# A nanobody against a HicB family antitoxin

The surface this nanobody covers combines β-strands, a loop rich in acidic residues, and one face of a helix that runs from polar side chains to hydrophobic ones. It belongs to the HicB family antitoxin of a type II toxin-antitoxin system from a Chloroflexota bacterium. All the structures and binding effects described here are computed, and none has been measured.

Target sequence: MNPQHYSMLIQWDDEDNIYIVSIPELKLKTHGKTYDEAVKNALEVIELWLEVATSDGRPIPPPQKYVA

Starting nanobody: QVQLQESGGGLVQAGGSLRLSCAKSGRTLYIHVMGWFRQAPGKEREFVAAINYIIGKTNYADSVKGRFTILRDKGMNTAYLQMNSLEPEDTAVYYCAANERPRGFEENADFWGQGTQVTVSS

This is the structural model for those sequences.
């Protein structure tokens, strides 16, 4: 699975002054202090999740496809 | 800002059990990993256990596998280290640690607690 094919929803959080990234296919959330950091962290979390899922033999949800 | 406070240390006889607590203050979404390190007198600080809050994965040092369990509360504000079958070699100052990055403690931790003493007598 290519981590960059998973969906990301990026939102600003006023309470902590950070960006929240949601990855719906994997039911993951992460964050970063800047927009770029948030995206980088999201990719790392996806990679880590895929590594653990592969090692544990868990099914890996596919990335959502864009539909026009 | 994240602040870490350990508790639960003390004196225990060999074969006994202790549970350490690490309470963090601040927003829980800021931290990806929490864990425990320990340092015996005259030795380097060593990794004990960690839990990734995002994926739920736990990791343990070989020296504590099967004896120690890292746990978290539902609110992700407190991490626990359940230490069973304690041995004199487990005597050390135990530090709670937290990391902002998704991967664990590859370099060093971003935040450290003040430490709590665990002493295991024979």
């Amino acid at each position: 699975m290519n981590p960059q094919h998973y969906s990301m929803l990026i939102q600003w959080d006023d309470e902590d002054n950070i960006y929240i990234v949601s990855i719906p296919e994997l039911k993951l959330k992460t964050h970063g202090k800047t927009y770029d950091e948030a995206v980088k962290n999201a990719l790392e979390v996806i990679e880590l999740w895929l590594e653990v899922a592969t090692s544990d033999g868990r099914p890996i949800p596919p990335p959502q496809k864009y539909v026009a | 800002q994240v602040q870490l406070q350990e508790s639960g240390g003390g004196l225990v006889q060999a074969g006994g059990s202790l549970r350490l607590s690490c309470a963090k203050s601040g927003r829980t979404l800021y931290i990806h990993v929490m864990g425990w390190f320990r340092q015996a007198p005259g030795k380097e600080r060593e990794f004990v256990a960690a839990i990734n809050y995002i994926i739920g994965k736990t990791n343990y040092a070989d020296s504590v596998k099967g004896r120690f369990t890292i746990l978290r509360d539902k609110g992700m504000n407190t991490a626990y280290l359940q230490m069973n079958s304690l041995e004199p070699e487990d005597t050390a100052v135990y530090y709670c640690a937290a990391n902002e990055r998704p991967r664990g403690f590859e370099e060093n931790a971003d935040f450290w607690g003040q430490g709590t003493q665990v002493t295991v007598s024979s």

Residues are numbered sequentially along each chain, without an antibody numbering scheme.

In the starting model, CDR1 lies along the target strand bearing Thr30 and His31, and its Arg27 reaches the target's Asp13, Glu15 and Asp16. CDR2 sets Ile54, Ile55 and Lys57 against the helix at Val45, Leu48, Trp49 and Val52. In CDR3, Pro102 rests on the same helix, Glu100 pairs with target Lys33, and Arg103 pairs with target Glu47 and Glu51.

## The three CDRs across strand and helix

The first variant, Leu29Arg + Ile54Val + Arg103Ile, registers a predicted gain in affinity. Binder Leu29 offers a backbone hydrogen bond to target His31, whereas Arg29 forms salt bridges with Asp13 and Asp16 in the acidic loop. The binder's Arg27 meanwhile lets go of Glu15. Val54, shorter than isoleucine, only grazes target Leu28, Lys29 and Val45, and Ile103 trades the arginine's salt bridges for packing against target Glu44 and Leu48. Charge complementarity at position 29 is a plausible source of the gain, though the replacements are not tested apart. All three carry forward.

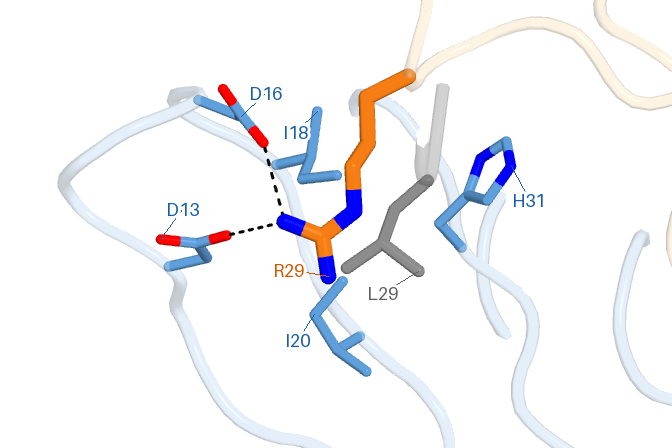
Leu29Arg near target Asp13, Asp16 and His31, with the old side chain in gray, the new one in orange and the target's residues in blue. Here and below, any dashes link polar atoms that lie close in one sampled model; the description keeps to bonds found in a majority of the models.

In the Tyr30Ser + His32Phe + Met34Thr variant, the modelled interaction with the target is weakened. All three sites are in CDR1. Tyr30 leans on target Ile18, while the much smaller Ser30 is held by a backbone hydrogen bond to target His31. Phe32 cannot make the histidine's hydrogen bond to target Thr30, but it still lies against Thr30 and His31 and also reaches Val45. Neither residue at position 34 has a lasting contact with the target. These trades do not single out a cause, and the variant is dropped.

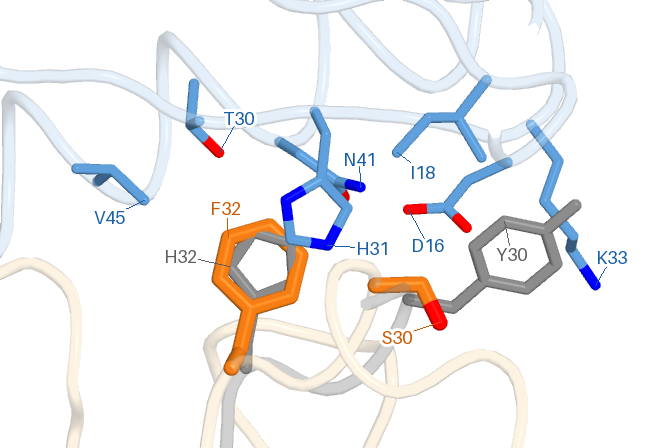
His32Phe and Tyr30Ser, with target Ile18, Thr30, His31 and Val45 among the residues drawn.

Once Ile31Arg + Ile55Val + Arg101Gln is in the sequence, predicted affinity is lower. The variant cannot be placed reliably on the target, so only the old contacts can guide us. Binder Ile31 has no regular partner, Ile55 covers target Leu48 and Trp49, and Arg101 pairs with target Glu44 while sitting near the like charge of Lys40. Glutamine would remove that repulsion, but the salt bridge would go with it, which may contribute to the loss. The best design so far is unchanged.

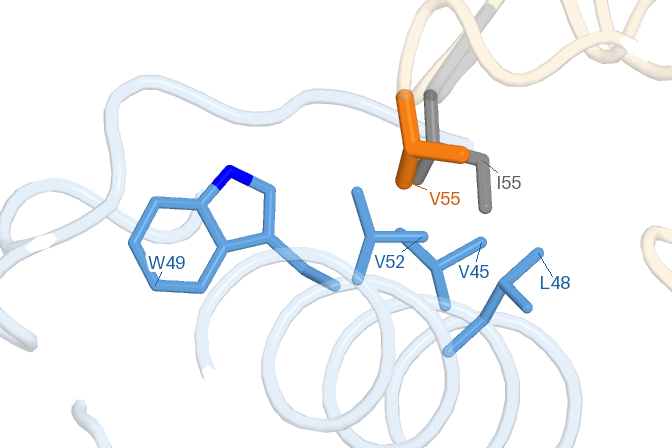
Ile55Val beside target Val45, Leu48, Trp49 and Val52.

Computed affinity after Tyr30Ser + His32Phe + Asn52His + Lys57Tyr stands above that of the best design so far. Ser30 again gives up packing with target Ile18 and bonds to His31 through the backbone. Phe32 again forgoes a hydrogen bond, and its ring now spans target Thr30 and His31 on the strand and Asn41 and Val45 on the helix. In CDR2, His52 only brushes target Leu48, as the asparagine does, and Tyr57 takes over the lysine's place on Val52. Binder Ile103 slips off Leu48.

The same CDR1 pair has now appeared in both a loss and a gain, so its company matters. An aromatic ring may suit the nonpolar Val52 better than a flexible, charged lysine does, but that replacement is not isolated. All four are kept.

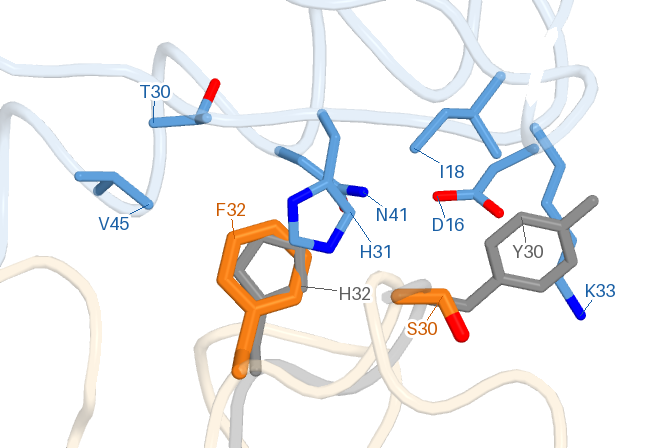
His32Phe and Tyr30Ser, shown with target residues including Thr30, His31, Asn41 and Val45.

## CDR1 and the strand around target His31

Should the binder carry Arg27Thr + Ser30His + Ile31Tyr, its affinity is expected to fall steeply. Beforehand, Arg27 only skims target Glu15 and Asp16, Ile31 skims target His31, and Ser30 makes its backbone hydrogen bond. No dependable complex emerges for the variant. Neighbouring rings at positions 30 and 31 might disturb the way CDR1 meets the strand, although size at 30 cannot be the whole story, since earlier designs accommodate tyrosine there. None of the three is retained.

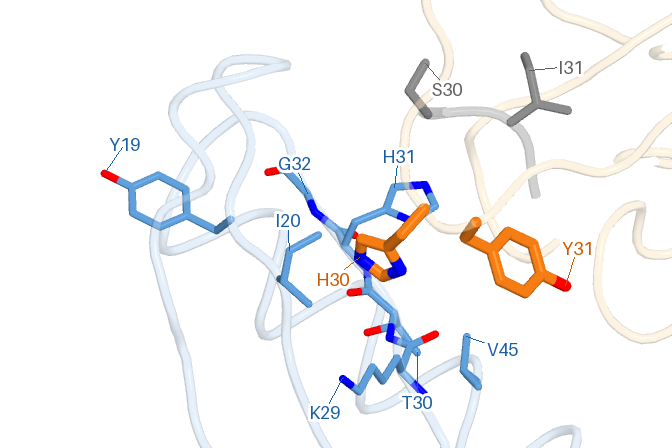
Ser30His and Ile31Tyr, with the variant laid onto the earlier design's pose near target Ile20, Thr30 and His31.

Ile31Leu alone registers a predicted loss of affinity. Both isomers make only glancing contact with target His31, so the contacts do not explain it. The β-branched isoleucine may help shape CDR1, and it stays in the design.

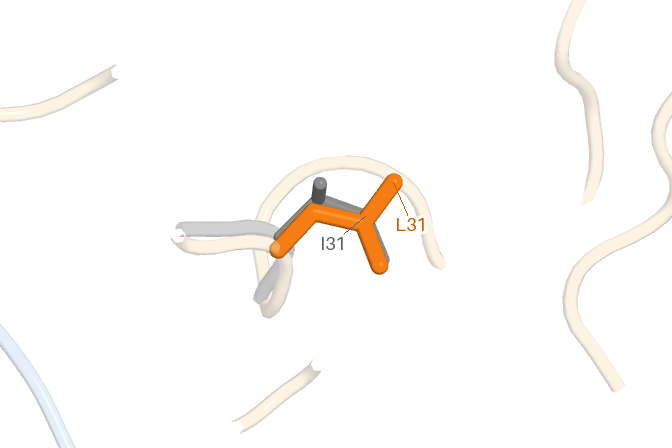
Ile31Leu, with no target residue close enough to be drawn.

In the Arg27Asn + Ile31Leu + Phe32Ser + Ile55Leu variant, the computed interaction is greatly weakened, and the binding geometry is uncertain. Binder Arg27 and Ile31 have only marginal contacts to lose, but Phe32 bridges strand and helix, and Ile55 covers target Leu48 and Trp49. Serine cannot fill the space of a phenyl ring, which makes it a reasonable suspect. The set also includes Ile31Leu, already unfavorable alone, and it is discarded.

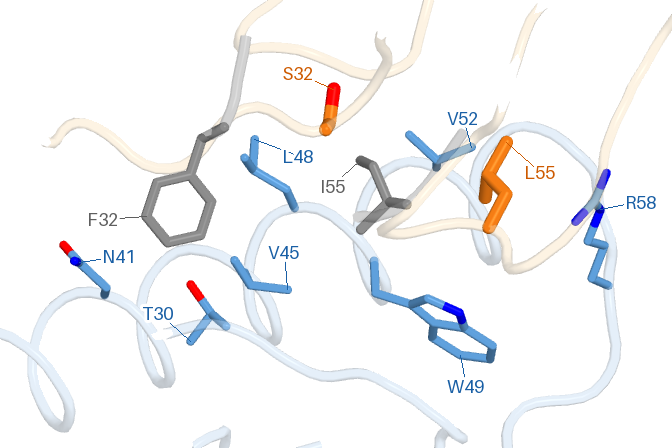
Ile55Leu and Phe32Ser among target Thr30, Asn41, Val45, Leu48 and Trp49.

With Arg27His + Arg29Lys + Phe32Pro in the sequence, predicted affinity is far lower, and the model again fails to settle on a placement. Binder Arg27 is peripheral, whereas Arg29 pairs with target Asp13 and Asp16. Lysine keeps that charge but lacks arginine's broad, flat hydrogen-bonding group. Proline at 32 removes both the bridging ring and a backbone NH, and could distort the loop. The best design so far stands.

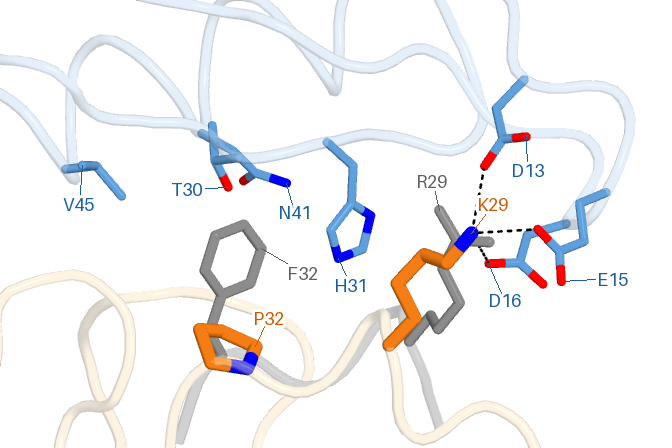
Arg29Lys and Phe32Pro with target Asp13, Asp16, Thr30, His31 and Val45.

## The helix face and the binder residues around it

Modelled affinity after Pro102Ile stands far below that of the best design so far. In CDR3, Pro102 nestles against target Asn41, Glu44 and Val45, and with isoleucine there is no trustworthy complex to inspect. Here the loss belongs to a single replacement. Proline probably supplies both a compact fit against the helix and a constrained loop backbone, and it is retained.

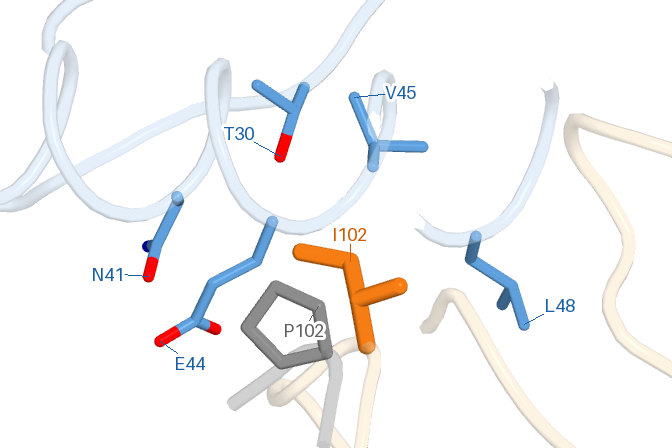
Pro102Ile facing target Asn41, Glu44, Val45 and Leu48.

Should the binder carry Met34Thr alone, its affinity is expected to rise. Neither side chain at this end of CDR1 holds a contact with the target, but binder Val54 now packs against target Leu28. Position 34 usually points into the nanobody core, so a smaller residue may let the loops settle differently. This replacement was also part of an earlier losing set, which shows how little a combined result says about each member. Thr34 carries forward.

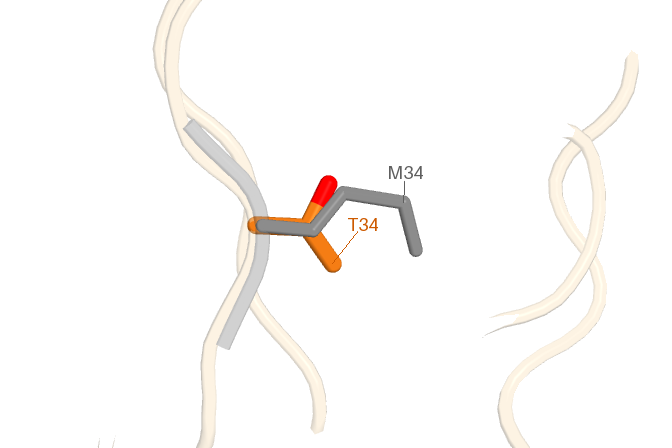
Met34Thr, with no target residue near enough to appear.

Arg27His + Ile31Pro + Ile55Thr + Tyr57Thr registers a large predicted loss, with no reliable bound arrangement. In the best design so far, Arg27 hydrogen-bonds to the backbone of target Asn17, Ile31 grazes His31, and Ile55 and Tyr57 cover Leu48, Trp49 and Val52. Small, polar threonines would probably cover that hydrophobic patch poorly, and proline could bend CDR1. The variant is set aside.

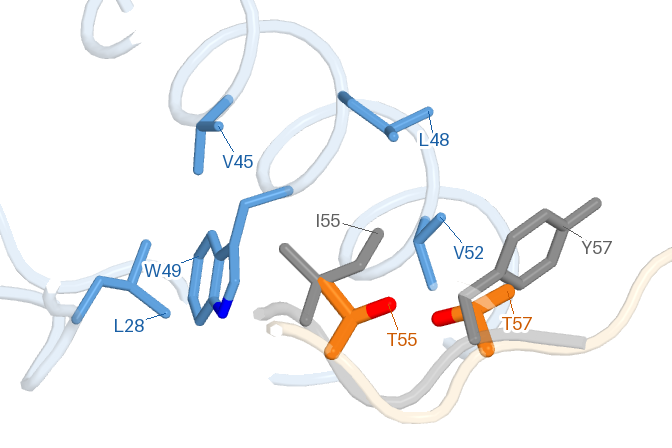
Ile55Thr and Tyr57Thr, with the variant laid onto the earlier design's pose beside target Leu48, Trp49 and Val52.

In the Ala109Tyr variant, the modelled interaction is much weaker. Neither residue at this CDR3 position engages the target steadily, yet every CDR is affected: Ser30 loses its hydrogen bond to target His31, Val54 leaves Leu28, and Glu100 loses its salt bridge with Lys33. The bulky ring presumably shifts CDR3 and with it the seating of the whole binder. Ala109 stays.

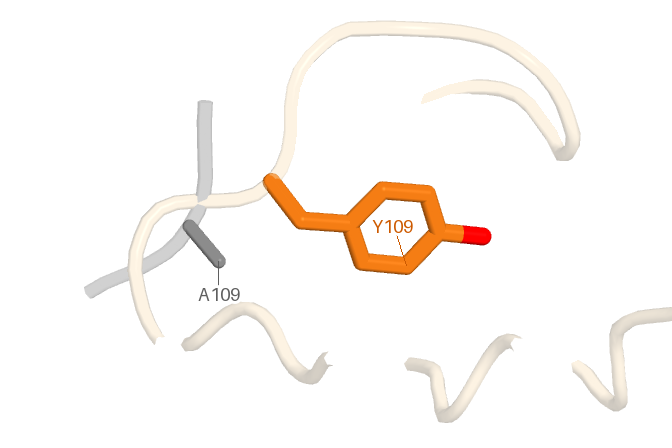
Ala109Tyr, with no target residue within drawing range.

## The acidic loop and the polar part of the helix

Once Arg27Gln + Ser30Ala + Ile103Thr is in the sequence, predicted affinity is higher. Gln27 gives up the arginine's hydrogen bond to target Asn17 and finds no stable partner. Ala30 keeps the backbone bond to target His31, which needs no side-chain hydroxyl, and adds packing against Lys33. Thr103 hydrogen-bonds to target Glu44, where isoleucine merely packs. A hydroxyl is a natural partner for that carboxylate, though the credit cannot be divided among the three. All are adopted.

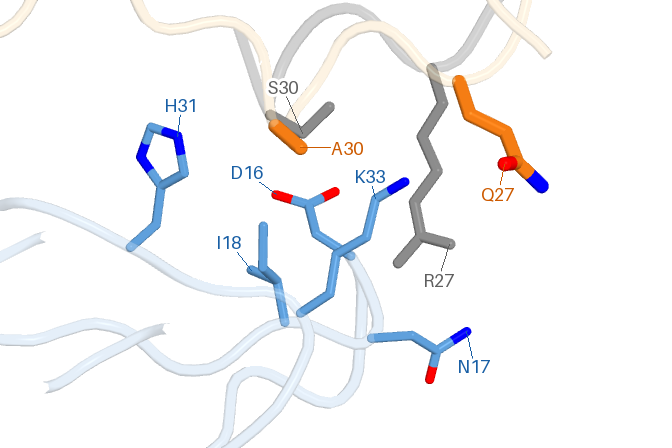
Ser30Ala and Arg27Gln near target Asp16, Asn17, His31 and Lys33.

Computed affinity after Arg29Pro stands below that of the best design so far. Binder Arg29 by now lies against target Asp16 and Ile18, forms a salt bridge with Asp16 and hydrogen-bonds to His31. Proline keeps only the packing with Asp16, and binder Phe32 also loses touch with target Thr30. The site appears to reward arginine's reach and charge, so Arg29 remains.

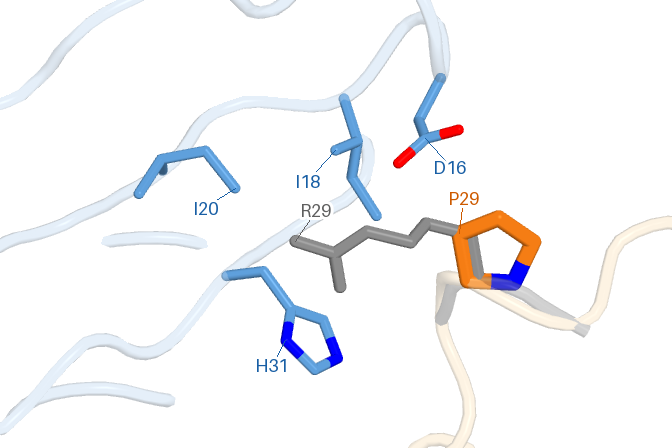
Arg29Pro with target Asp16, Ile18, Ile20 and His31.

Should the binder carry Pro102Glu, its affinity is expected to drop sharply. Proline's seat on target Asn41, Glu44 and Val45 gives way to a complex too uncertain to read. Repulsion from Glu44 could contribute, but uncharged isoleucine also fares badly here, so the loss of proline's shape and rigidity is the simpler inference. Pro102 is kept.

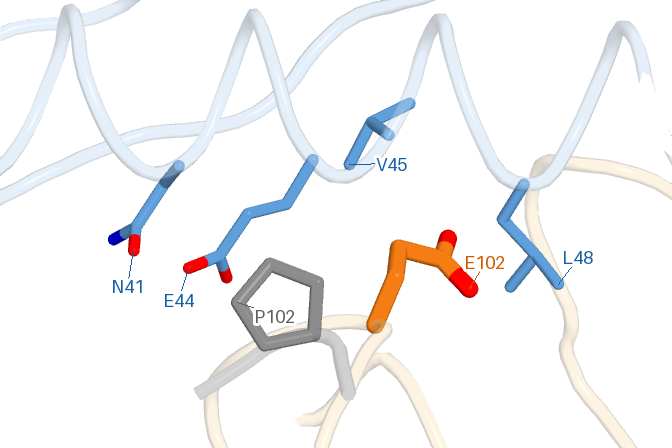
Pro102Glu beside target Asn41, Glu44, Val45 and Leu48.

Arg29Trp + Ala30Ser + Ile55Val registers a large loss in predicted affinity. Trp29 still lies against target Asp16 and Ile18, but makes neither the salt bridge nor the hydrogen bond. Ser30 only brushes target His31, without alanine's backbone bond or its contact with Lys33. CDR2 holds up: Val55 keeps target Leu48 and Trp49 and adds Val52, while Val54 gains Val45. The damage therefore seems to lie in CDR1, perhaps starting from the tryptophan, since serine supports the backbone bond in earlier designs. The variant is not kept.

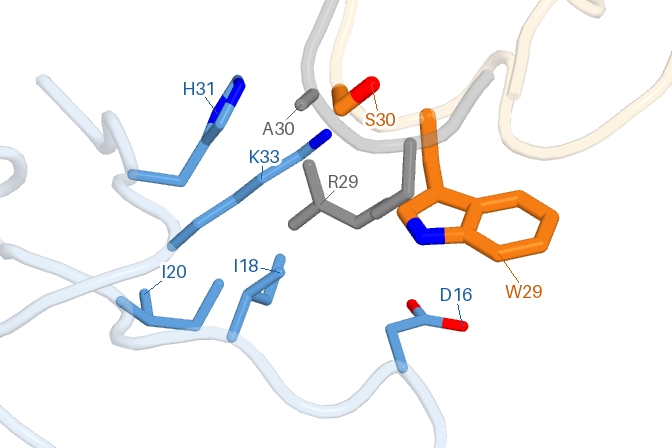
Arg29Trp and Ala30Ser with target Asp16, Ile18, His31 and Lys33.

## The whole interface

The best design overall is the starting nanobody with Arg27Gln + Leu29Arg + Tyr30Ala + His32Phe + Met34Thr + Asn52His + Ile54Val + Lys57Tyr + Arg103Thr. It is predicted to bind far better than the start, and its interface is modelled with confidence.

Final sequence: QVQLQESGGGLVQAGGSLRLSCAKSGQTRAIFVTGWFRQAPGKEREFVAAIHYVIGYTNYADSVKGRFTILRDKGMNTAYLQMNSLEPEDTAVYYCAANERPTGFEENADFWGQGTQVTVSS

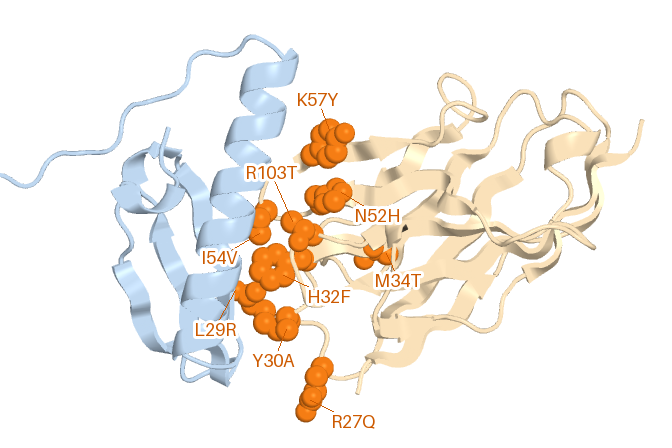
The whole final complex, with the target in pale blue, the binder in pale orange and the side chains that differ from the start as orange spheres.

Along the target's acidic loop and strand, the predictions favor a long, positive side chain at binder position 29, with arginine pairing with Asp16. They also favor a small residue at 30 that preserves the backbone bond to target His31, and a phenylalanine at 32 spanning strand and helix. CDR2 does well with largely nonpolar cover: Val54 on target Leu28 and Thr30, Ile55 on Leu48 and Trp49, and Tyr57 on Val52. In CDR3, the favored arrangement is Pro102 against the helix with polar partners around it, Glu100 for target Lys33, and Arg101 and Thr103 for target Glu44. Among these contact residues, only Arg29 and Pro102 are tested by single replacements, so the case for the others is less direct.

The predictions argue against replacing Pro102 or Arg29, and every variant that puts proline into CDR1 or removes Phe32 or Ile55 fares worse. They also favor care at positions that scarcely meet the target: isoleucine over leucine at 31, threonine over methionine at 34, and a small alanine over a bulky tyrosine at 109.